The target is the Coenzyme Q-binding protein COQ10 START domain-containing protein from Actinokineospora.

Target sequence: MCHYSHTATAAVPADEVFAYLADVRHLPEFFPRMVSAEPVGEQPSGNREVAIETDVDGERVAAKAWVLVDPETRSLRWGADGPNDYHGCLQVTDIGAGECSIEVSLHTARTDDPDVQSGIEMTVAQLTQAVAAA

Starting antibody Fv, numbered sequentially along each chain: VH: EVQLQESGAELMKPGASVKISCKATGYKFTNYYMEWIKQRPGHSLEWIGEIVTANGKAYYNEKVKGKVTFTADASSNTAYMQLSSLTSEDSAVYYCARKKIILDYWGQGTTLTVSS VL: DIELTQSPATLSVTPGDSVSLSCRASQSVVSYLHWYQQKSHESPRLLIKYAKTLASGIPSRFSGSGSGTDFTLSINSVETEDFGVYFCQQSLSLLLTFGGGTKLDIK

Structure prediction before any mutation:
């Protein structure tokens, strides 16, 4: 069982950052291989299922994921059923002066893989840039 | 300077169709969703729906299902709303507004009058 | 749908007065409540985002407060340019909804 995490700060208020990240249709902006992300059914406030497509070596792969949105604590949790026990958490914390801290963590049953850690670091960097531009 | 310029006022007969345009300048068009809002005289603002300008996917308020169609043309930085089968209840001012996370810039509004 | 109820419907004041406008949500919207000003024959203008944060270029006499279901827009020392209609809007749901508005009139 492996746990990967990365934290960055953004010069943007926590509520603005969380509102941006809670709209799952922004996910392809941060995950280079993700082509689309669409909520299934009604607006995804709270517990939602999300249909995603990823590009794996030129081939579109469709999957479903669950997403838990908690605006009170500014947290997102997500996962997909499967043999890897993949799931993640994103936490936005107000650190004052119009700034926030963004922590992303990922859990998987796969053995330790340094490409996972560099992937999460790139994702957090791209998140930080996107929310600052918003 | 961010600007949303809507097409001019329209006077239409019942049963007709109309297409309202919203031209964006001063920012990257595909970085923001375009929202459409209706305001009838003496009524509040009513969200009609949105279009994801980057891929053309549209989302509609269920109350206007079948009445409106959104399109976007990234080459001209223009979003469109088409209203069909017009009735007097479609008489209103229609605004476009951009959204990344909030409606921060609005067009000047397009007045639509439907009269027999 | 998340309904937003604004009160009062009309508020008559003299320039220099301080006022508070109320917006109540039918269910918690946390802090995802925004305020807009619409002057006669103009489009809406964003005033307050996320309950409390002034939008760019908005005078400091405007302020917002509240969370959950009860929200307040305050204007400290109303100026003649402030008359118009004020709307609240929630963005917790992708189905955006607006309040019915409060008209701020000169007394």
């Amino acid at each position: 069982m492996c746990h990967y995490s990365h934290t960055a700060t953004a010069a943007v208020p926590a509520d603005e950052v969380f509102a941006y990240l809670a709209d799952v249709r922004h996910l392809p902006e941060f995950f280079p291989r993700m082509v689309s992300a669409e909520p299934v059914g009604e607006q995804p406030s709270g517990n939602r299922e999300v249909a995603i497509e990823t590009d794996v070596d030129g081939e579109r792969v469709a999957a479903k994921a669950w997403v838990l949105v908690d605006p009170e604590t500014r947290s997102l949790r997500w996962g997909a059923d499967g043999p890897n026990d993949y799931h993640g958490c994103l936490q936005v914390t107000d650190i004052g002066a119009g700034e926030c801290s963004i922590e992303v963590s990922l859990h998987t049953a796969r053995t330790d893989d340094p490409d996972v850690q560099s992937g999460i670091e790139m994702t957090v960097a791209q998140l930080t840039q996107a929310v600052a531009a918003a | 300077e961010v600007q949303l310029q809507e097409s001019g006022a329209e006077l239409m007969k019942p049963g007709a169709s109309v297409k309202i345009s919203c031209k964006a300048t001063g920012y990257k068009f595909t970085n923001y969703y375009m929202e459409w809002i209706k305001q009838r005289p003496g009524h509040s603002l009513e969200w009609i729906g949105e279009i994801v300008t980057a891929n053309g996917k549209a989302y509609y308020n269920e109350k206007v299902k079948g009445k409106v169609t959104f399109t976007a043309d990234a080459s001209s930085n223009t979003a469109y709303m088409q209203l069909s089968s017009l009735t007097s209840e479609d008489s209103a001012v229609y605004y476009c507004a951009r959204k990344k996370i909030i409606l921060d810039y609005w067009g000047q509004g397009t007045t639509l009058t439907v009269s027999s | 749908d998340i309904e937003l109820t604004q009160s009062p419907a009309t508020l008559s004041v003299t320039p220099g007065d301080s006022v508070s406008l109320s917006c109540r949500a039918s269910q918690s919207v946390v802090s995802y409540l925004h305020w807009y000003q619409q002057k006669s024959h103009e489009s809406p203008r964003l005033l307050i985002k996320y309950a409390k944060t002034l939008a760019s270029g908005i005078p400091s006499r405007f302020s917002g407060s509240g969370s959950g279901t009860d929200f307040t827009l305050s204007i400290n020392s109303v100026e003649t340019e402030d008359f118009g209609v004020y709307f609240c809007q929630q963005s917790l749901s992708l189905l955006l909804t607006f309040g019915g508005g409060t008209k701020l009139d000169i007394k």

All structures and outcomes below are computed predictions, judged at the binding interface, and none is measured.

## Mutant 1

Heavy Tyr33→Phe with heavy Tyr59→Pro probably lowers predicted affinity relative to the starting design, which remains the reference. Phe33 keeps the tyrosine's packing against target Arg25 and His26. Pro59 gives up a hydrogen bond to target Glu38 and only grazes Arg25. Proline may also strain CDR-H2, though the pair does not separate the two changes.

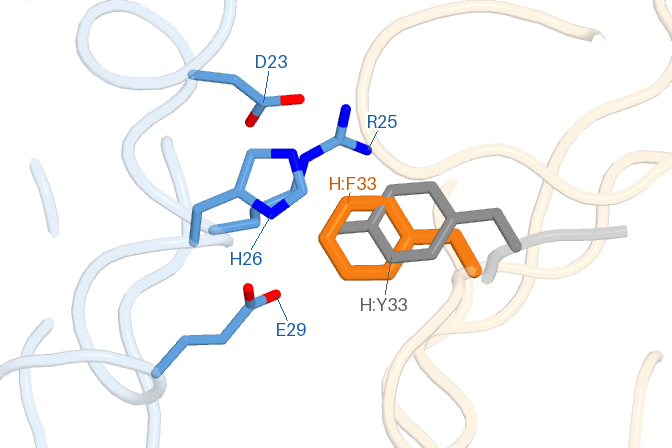
Heavy Tyr33→Phe near target Asp23, Arg25, His26 and Glu29, with the old side chain gray, the new one orange and the target blue. In every panel, a dashed line is a polar contact in that particular model; the text follows the consensus of the predictions, so the two can differ.

## Mutant 2

The mutant carrying heavy Tyr33→Thr and light Lys49→Tyr is predicted to bind far less strongly than the reference. The changes remove the ring lying against target Arg25 and His26 and a framework salt bridge to target Glu16. No reliable binding pose emerges, so either loss could be responsible.

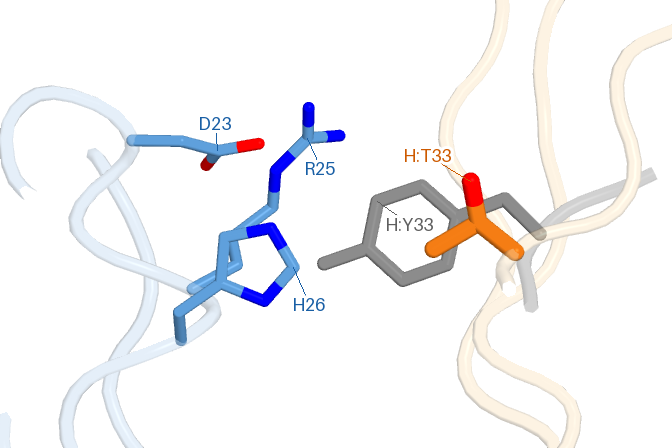
Heavy Tyr33→Thr near target Asp23, Arg25 and His26.

## Mutant 3

Heavy Tyr59→Asn with light Tyr50→Gly appears highly unfavorable to predicted binding. In the reference, heavy Tyr59 contacts target Arg25 and Glu38, while light Tyr50 covers target Asp15, Glu16 and Ala19. Glycine has no side chain to cover that helical patch, but the complex is too uncertain to apportion the loss.

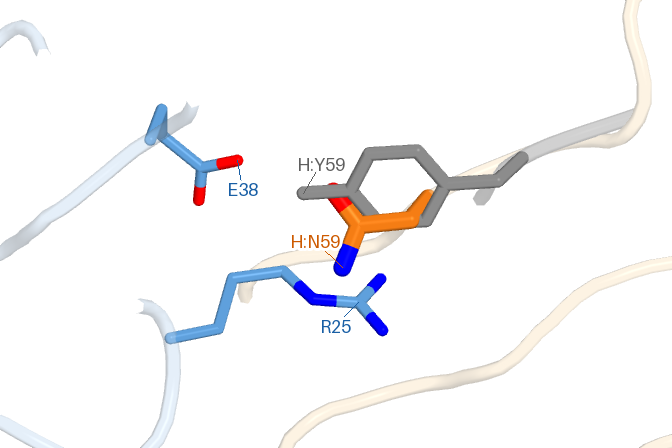
Heavy Tyr59→Asn near target Arg25 and Glu38.

## Mutant 4

With heavy Glu50→Asp and light Tyr50→Arg, predicted binding falls sharply. The first change shortens the salt-bridge partner of target Arg25, and the second replaces the ring on target Asp15, Glu16 and Ala19. Arginine might seem suited to that acidic patch, yet the model cannot place this antibody with confidence.

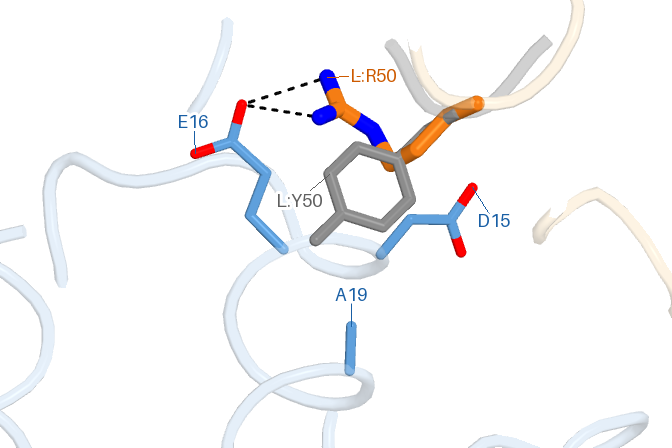
Light Tyr50→Arg near target Asp15, Glu16 and Ala19.

## Mutant 5

The expected effect of heavy Tyr33→Phe alone is much stronger binding, and this mutant becomes the reference. The CDR-H1 ring packs against target Arg25 and His26 as before, so the contacts do not explain the gain. One possibility is that the hydroxyl is costly to bury here. The result also implicates Pro59 in mutant 1.

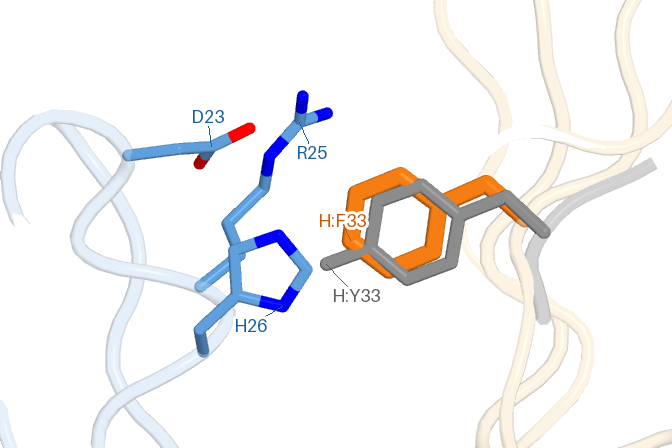
Heavy Tyr33→Phe near target Asp23, Arg25 and His26.

## Mutant 6

Heavy Phe33→His probably brings a large loss in predicted affinity. The smaller, polar ring only brushes target Asp23, Arg25, His26 and Glu29, and heavy Glu50 now lies near the like-charged target Asp23. The site seems to prefer a nonpolar ring, and Phe33 stays.

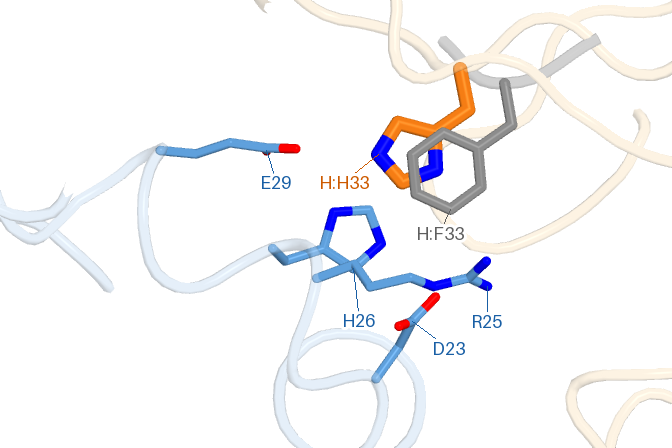
Heavy Phe33→His near target Asp23, Arg25, His26 and Glu29.

## Mutant 7

The mutant with heavy Asn55→Leu and heavy Ile101→Thr is predicted to bind about as strongly as the reference. Leu55 trades a marginal contact with target Glu38 for packing on Ser36. In CDR-H3, Thr101 keeps target Ala19 and Tyr20 but loses Glu16. The effects may be small or may cancel, and neither change is kept.

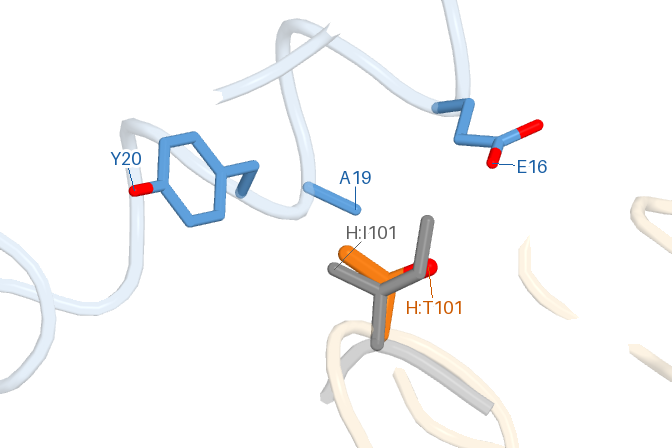
Heavy Ile101→Thr near target Glu16, Ala19 and Tyr20.

## Mutant 8

Heavy Tyr59→Asp with light Leu92→Ser appears strongly unfavorable in the model, which yields no dependable pose. Asp59 puts a negative charge where the tyrosine bonded to target Glu38, and Ser92 removes the nonpolar side chain resting on target Pro71. Repulsion and lost packing are both plausible causes.

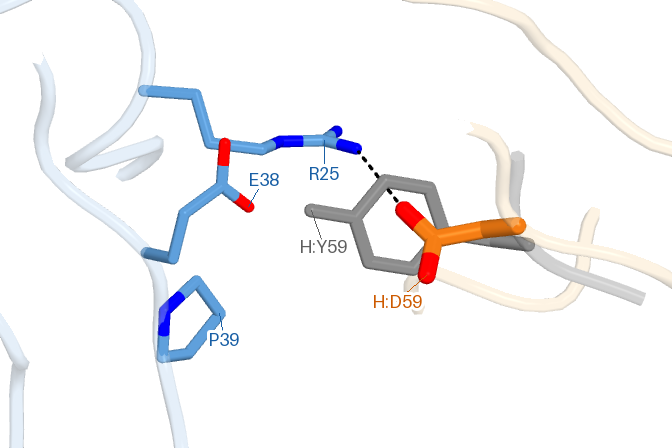
Heavy Tyr59→Asp near target Arg25, Glu38 and Pro39.

## Mutant 9

With heavy Ile101→Thr and light Leu94→Gln, predicted binding rises, and both changes enter the reference. Thr101 again packs on target Ala19 and Tyr20. In CDR-L3, Leu94 skims target Asp23, Arg25, Pro44 and Arg48, whereas Gln94 lightly meets only Arg25. Glutamine may suit these charged surroundings better, but neither change is tested alone.

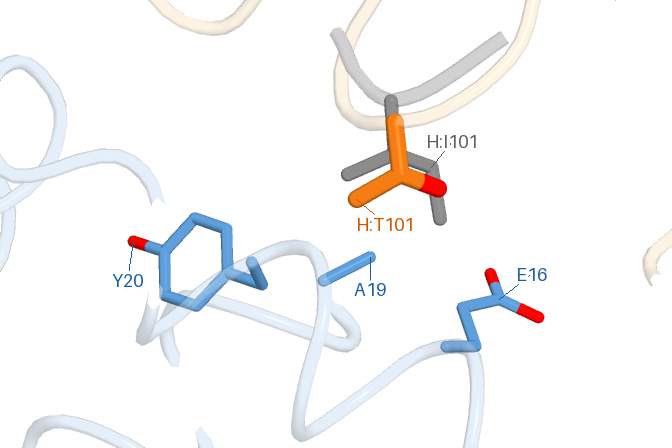
Heavy Ile101→Thr near target Glu16, Ala19 and Tyr20.

## Mutant 10

The likely effect of heavy Glu50→Asp with heavy Tyr59→Ala is stronger predicted binding, and both are carried forward. Asp50 preserves the salt bridge to target Arg25, while Ala59 surrenders most of the tyrosine's packing there. Other CDR-H2 residues gain contacts: heavy Val52 with target Arg25, heavy Lys57 with target Ser36, and heavy Asn55 through a hydrogen bond to the target Val35 backbone. The smaller side chains may let the loop settle closer. In hindsight, light Arg50 is the likelier liability in mutant 4.

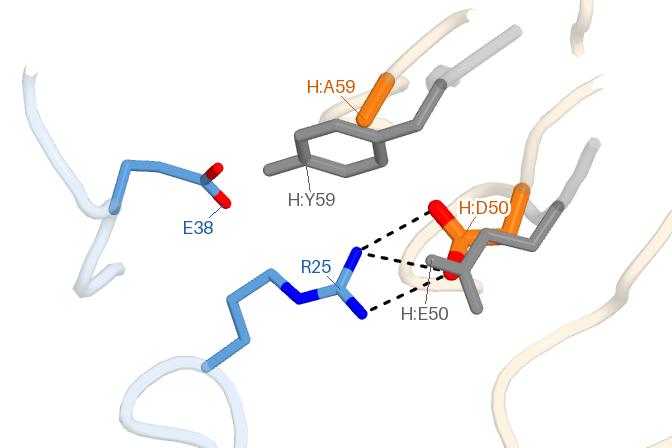
Heavy Tyr59→Ala and Glu50→Asp near target Arg25 and Glu38.

## Mutant 11

Heavy Thr101→Phe with light Val30→Lys probably reduces predicted affinity, and neither is retained. Phe101 reaches target Glu16 and Val131 and keeps Tyr20, but leaves Ala19. Lys30 stays on target Pro71 and Glu72 and adds a hydrogen bond to the Glu72 backbone. Meanwhile, heavy Lys100 swaps its backbone hydrogen bond with target His26 for a bond to the Val131 backbone, suggesting that the bulky ring displaces CDR-H3.

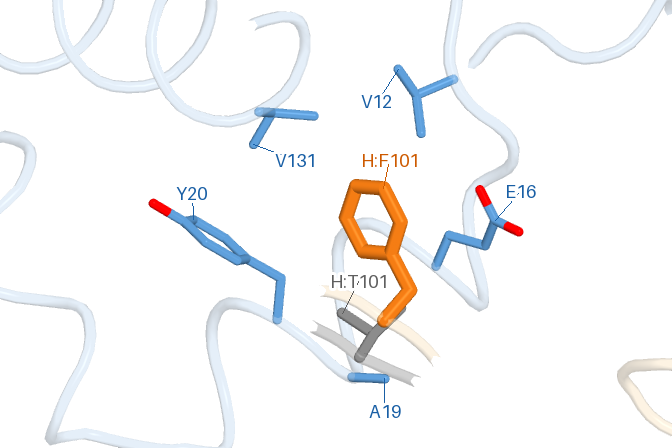
Heavy Thr101→Phe near target Val12, Glu16, Ala19, Tyr20 and Val131.

## Mutant 12

The mutant combining heavy Phe33→Tyr and light Tyr32→Phe is predicted to bind less strongly than the reference. Tyr33 forms hydrogen bonds to target Asp23 and His26, and Phe32 turns light contact with target Phe18 and Ala19 into packing. However, heavy Asn31 and Lys100 lose their bonds to the backbone of target Ala134 and Ala130, respectively, which may outweigh those additions.

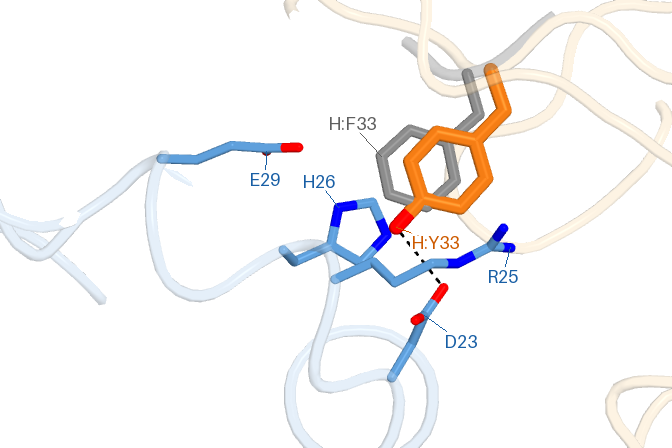
Heavy Phe33→Tyr near target Asp23, Arg25, His26 and Glu29.

## Mutant 13

Heavy Phe33→Tyr with light Gln94→Leu appears unfavorable to predicted binding. Tyr33 again bonds to target Asp23 and His26, while Leu94 loosens the packing that Gln94 now makes on target Arg25. Heavy Lys100 gains a salt bridge to target Glu29 but leaves Val131, and the same bonds to Ala130 and Ala134 disappear. Both reversions to tyrosine agree with mutant 5 in favoring phenylalanine.

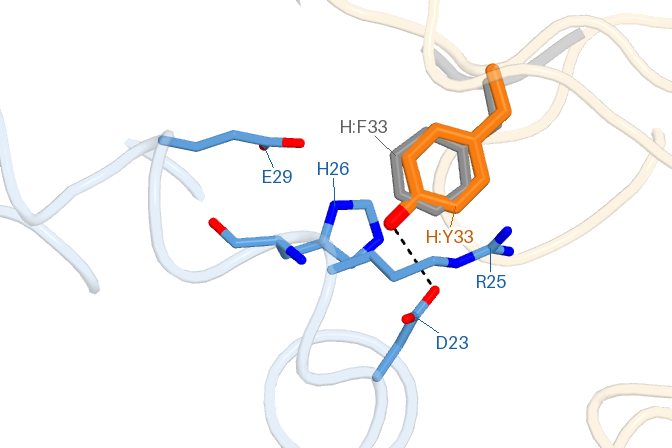
Heavy Phe33→Tyr near target Asp23, Arg25, His26 and Glu29.

## Mutant 14

With light Tyr50→Asp and light Leu92→Ile, predicted binding goes down, and the reference stands. Ile92 keeps the contact with target Pro71. Asp50 abandons the packing on target Asp15, Glu16 and Ala19 and sets a negative charge beside Glu16, making it the likelier cause. Light Tyr32 picks up Asp15 and Ala19, but the heavy chain loses its contacts with target Ala130, Val131 and Ala134.

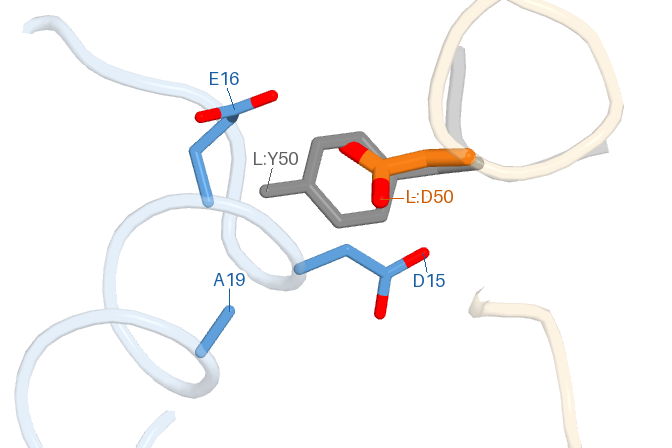
Light Tyr50→Asp near target Asp15, Glu16 and Ala19.

## Final design

The best design is mutant 10, predicted to bind far more strongly than the starting antibody. It carries heavy Tyr33→Phe, Glu50→Asp, Tyr59→Ala and Ile101→Thr, and light Leu94→Gln.

Final sequence: VH: EVQLQESGAELMKPGASVKISCKATGYKFTNYFMEWIKQRPGHSLEWIGDIVTANGKAAYNEKVKGKVTFTADASSNTAYMQLSSLTSEDSAVYYCARKKTILDYWGQGTTLTVSS VL: DIELTQSPATLSVTPGDSVSLSCRASQSVVSYLHWYQQKSHESPRLLIKYAKTLASGIPSRFSGSGSGTDFTLSINSVETEDFGVYFCQQSLSQLLTFGGGTKLDIK

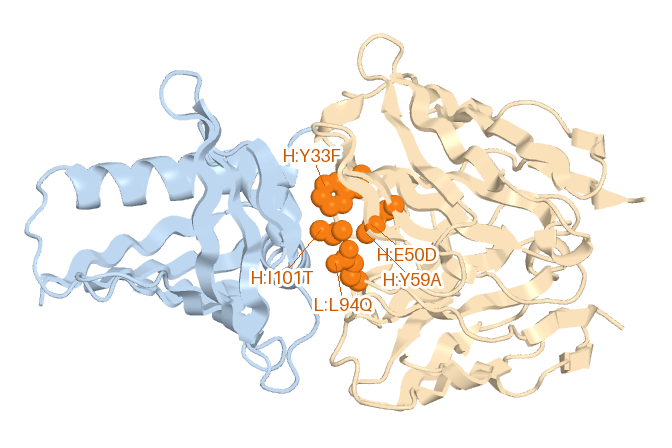
The final complex, with the target pale blue, the antibody pale orange and side chains that differ from the start as orange spheres.

## What the predictions favor

Target Arg25 anchors the modelled interface. Around it, the predictions favor phenylalanine at heavy 33, which also covers target His26, an acid at heavy 50 paired with alanine at heavy 59, and glutamine at light 94. Only the phenylalanine's benefit is shown in isolation.

Along the target helix from Asp15 to Tyr20, they favor tyrosine at light 50, a salt-bridging lysine at light 49 and a compact side chain at heavy 101. Light 92 keeps a nonpolar side chain on target Pro71, while heavy Asn31 and Lys100 hold the target's C-terminal backbone.

The changes to avoid are polar side chains at heavy 33 and, on evidence from paired changes only, proline or aspartate at heavy 59, a bulky ring at heavy 101, and glycine or a charge at light 50. New hydrogen bonds do not ensure better predicted binding when existing ones are lost.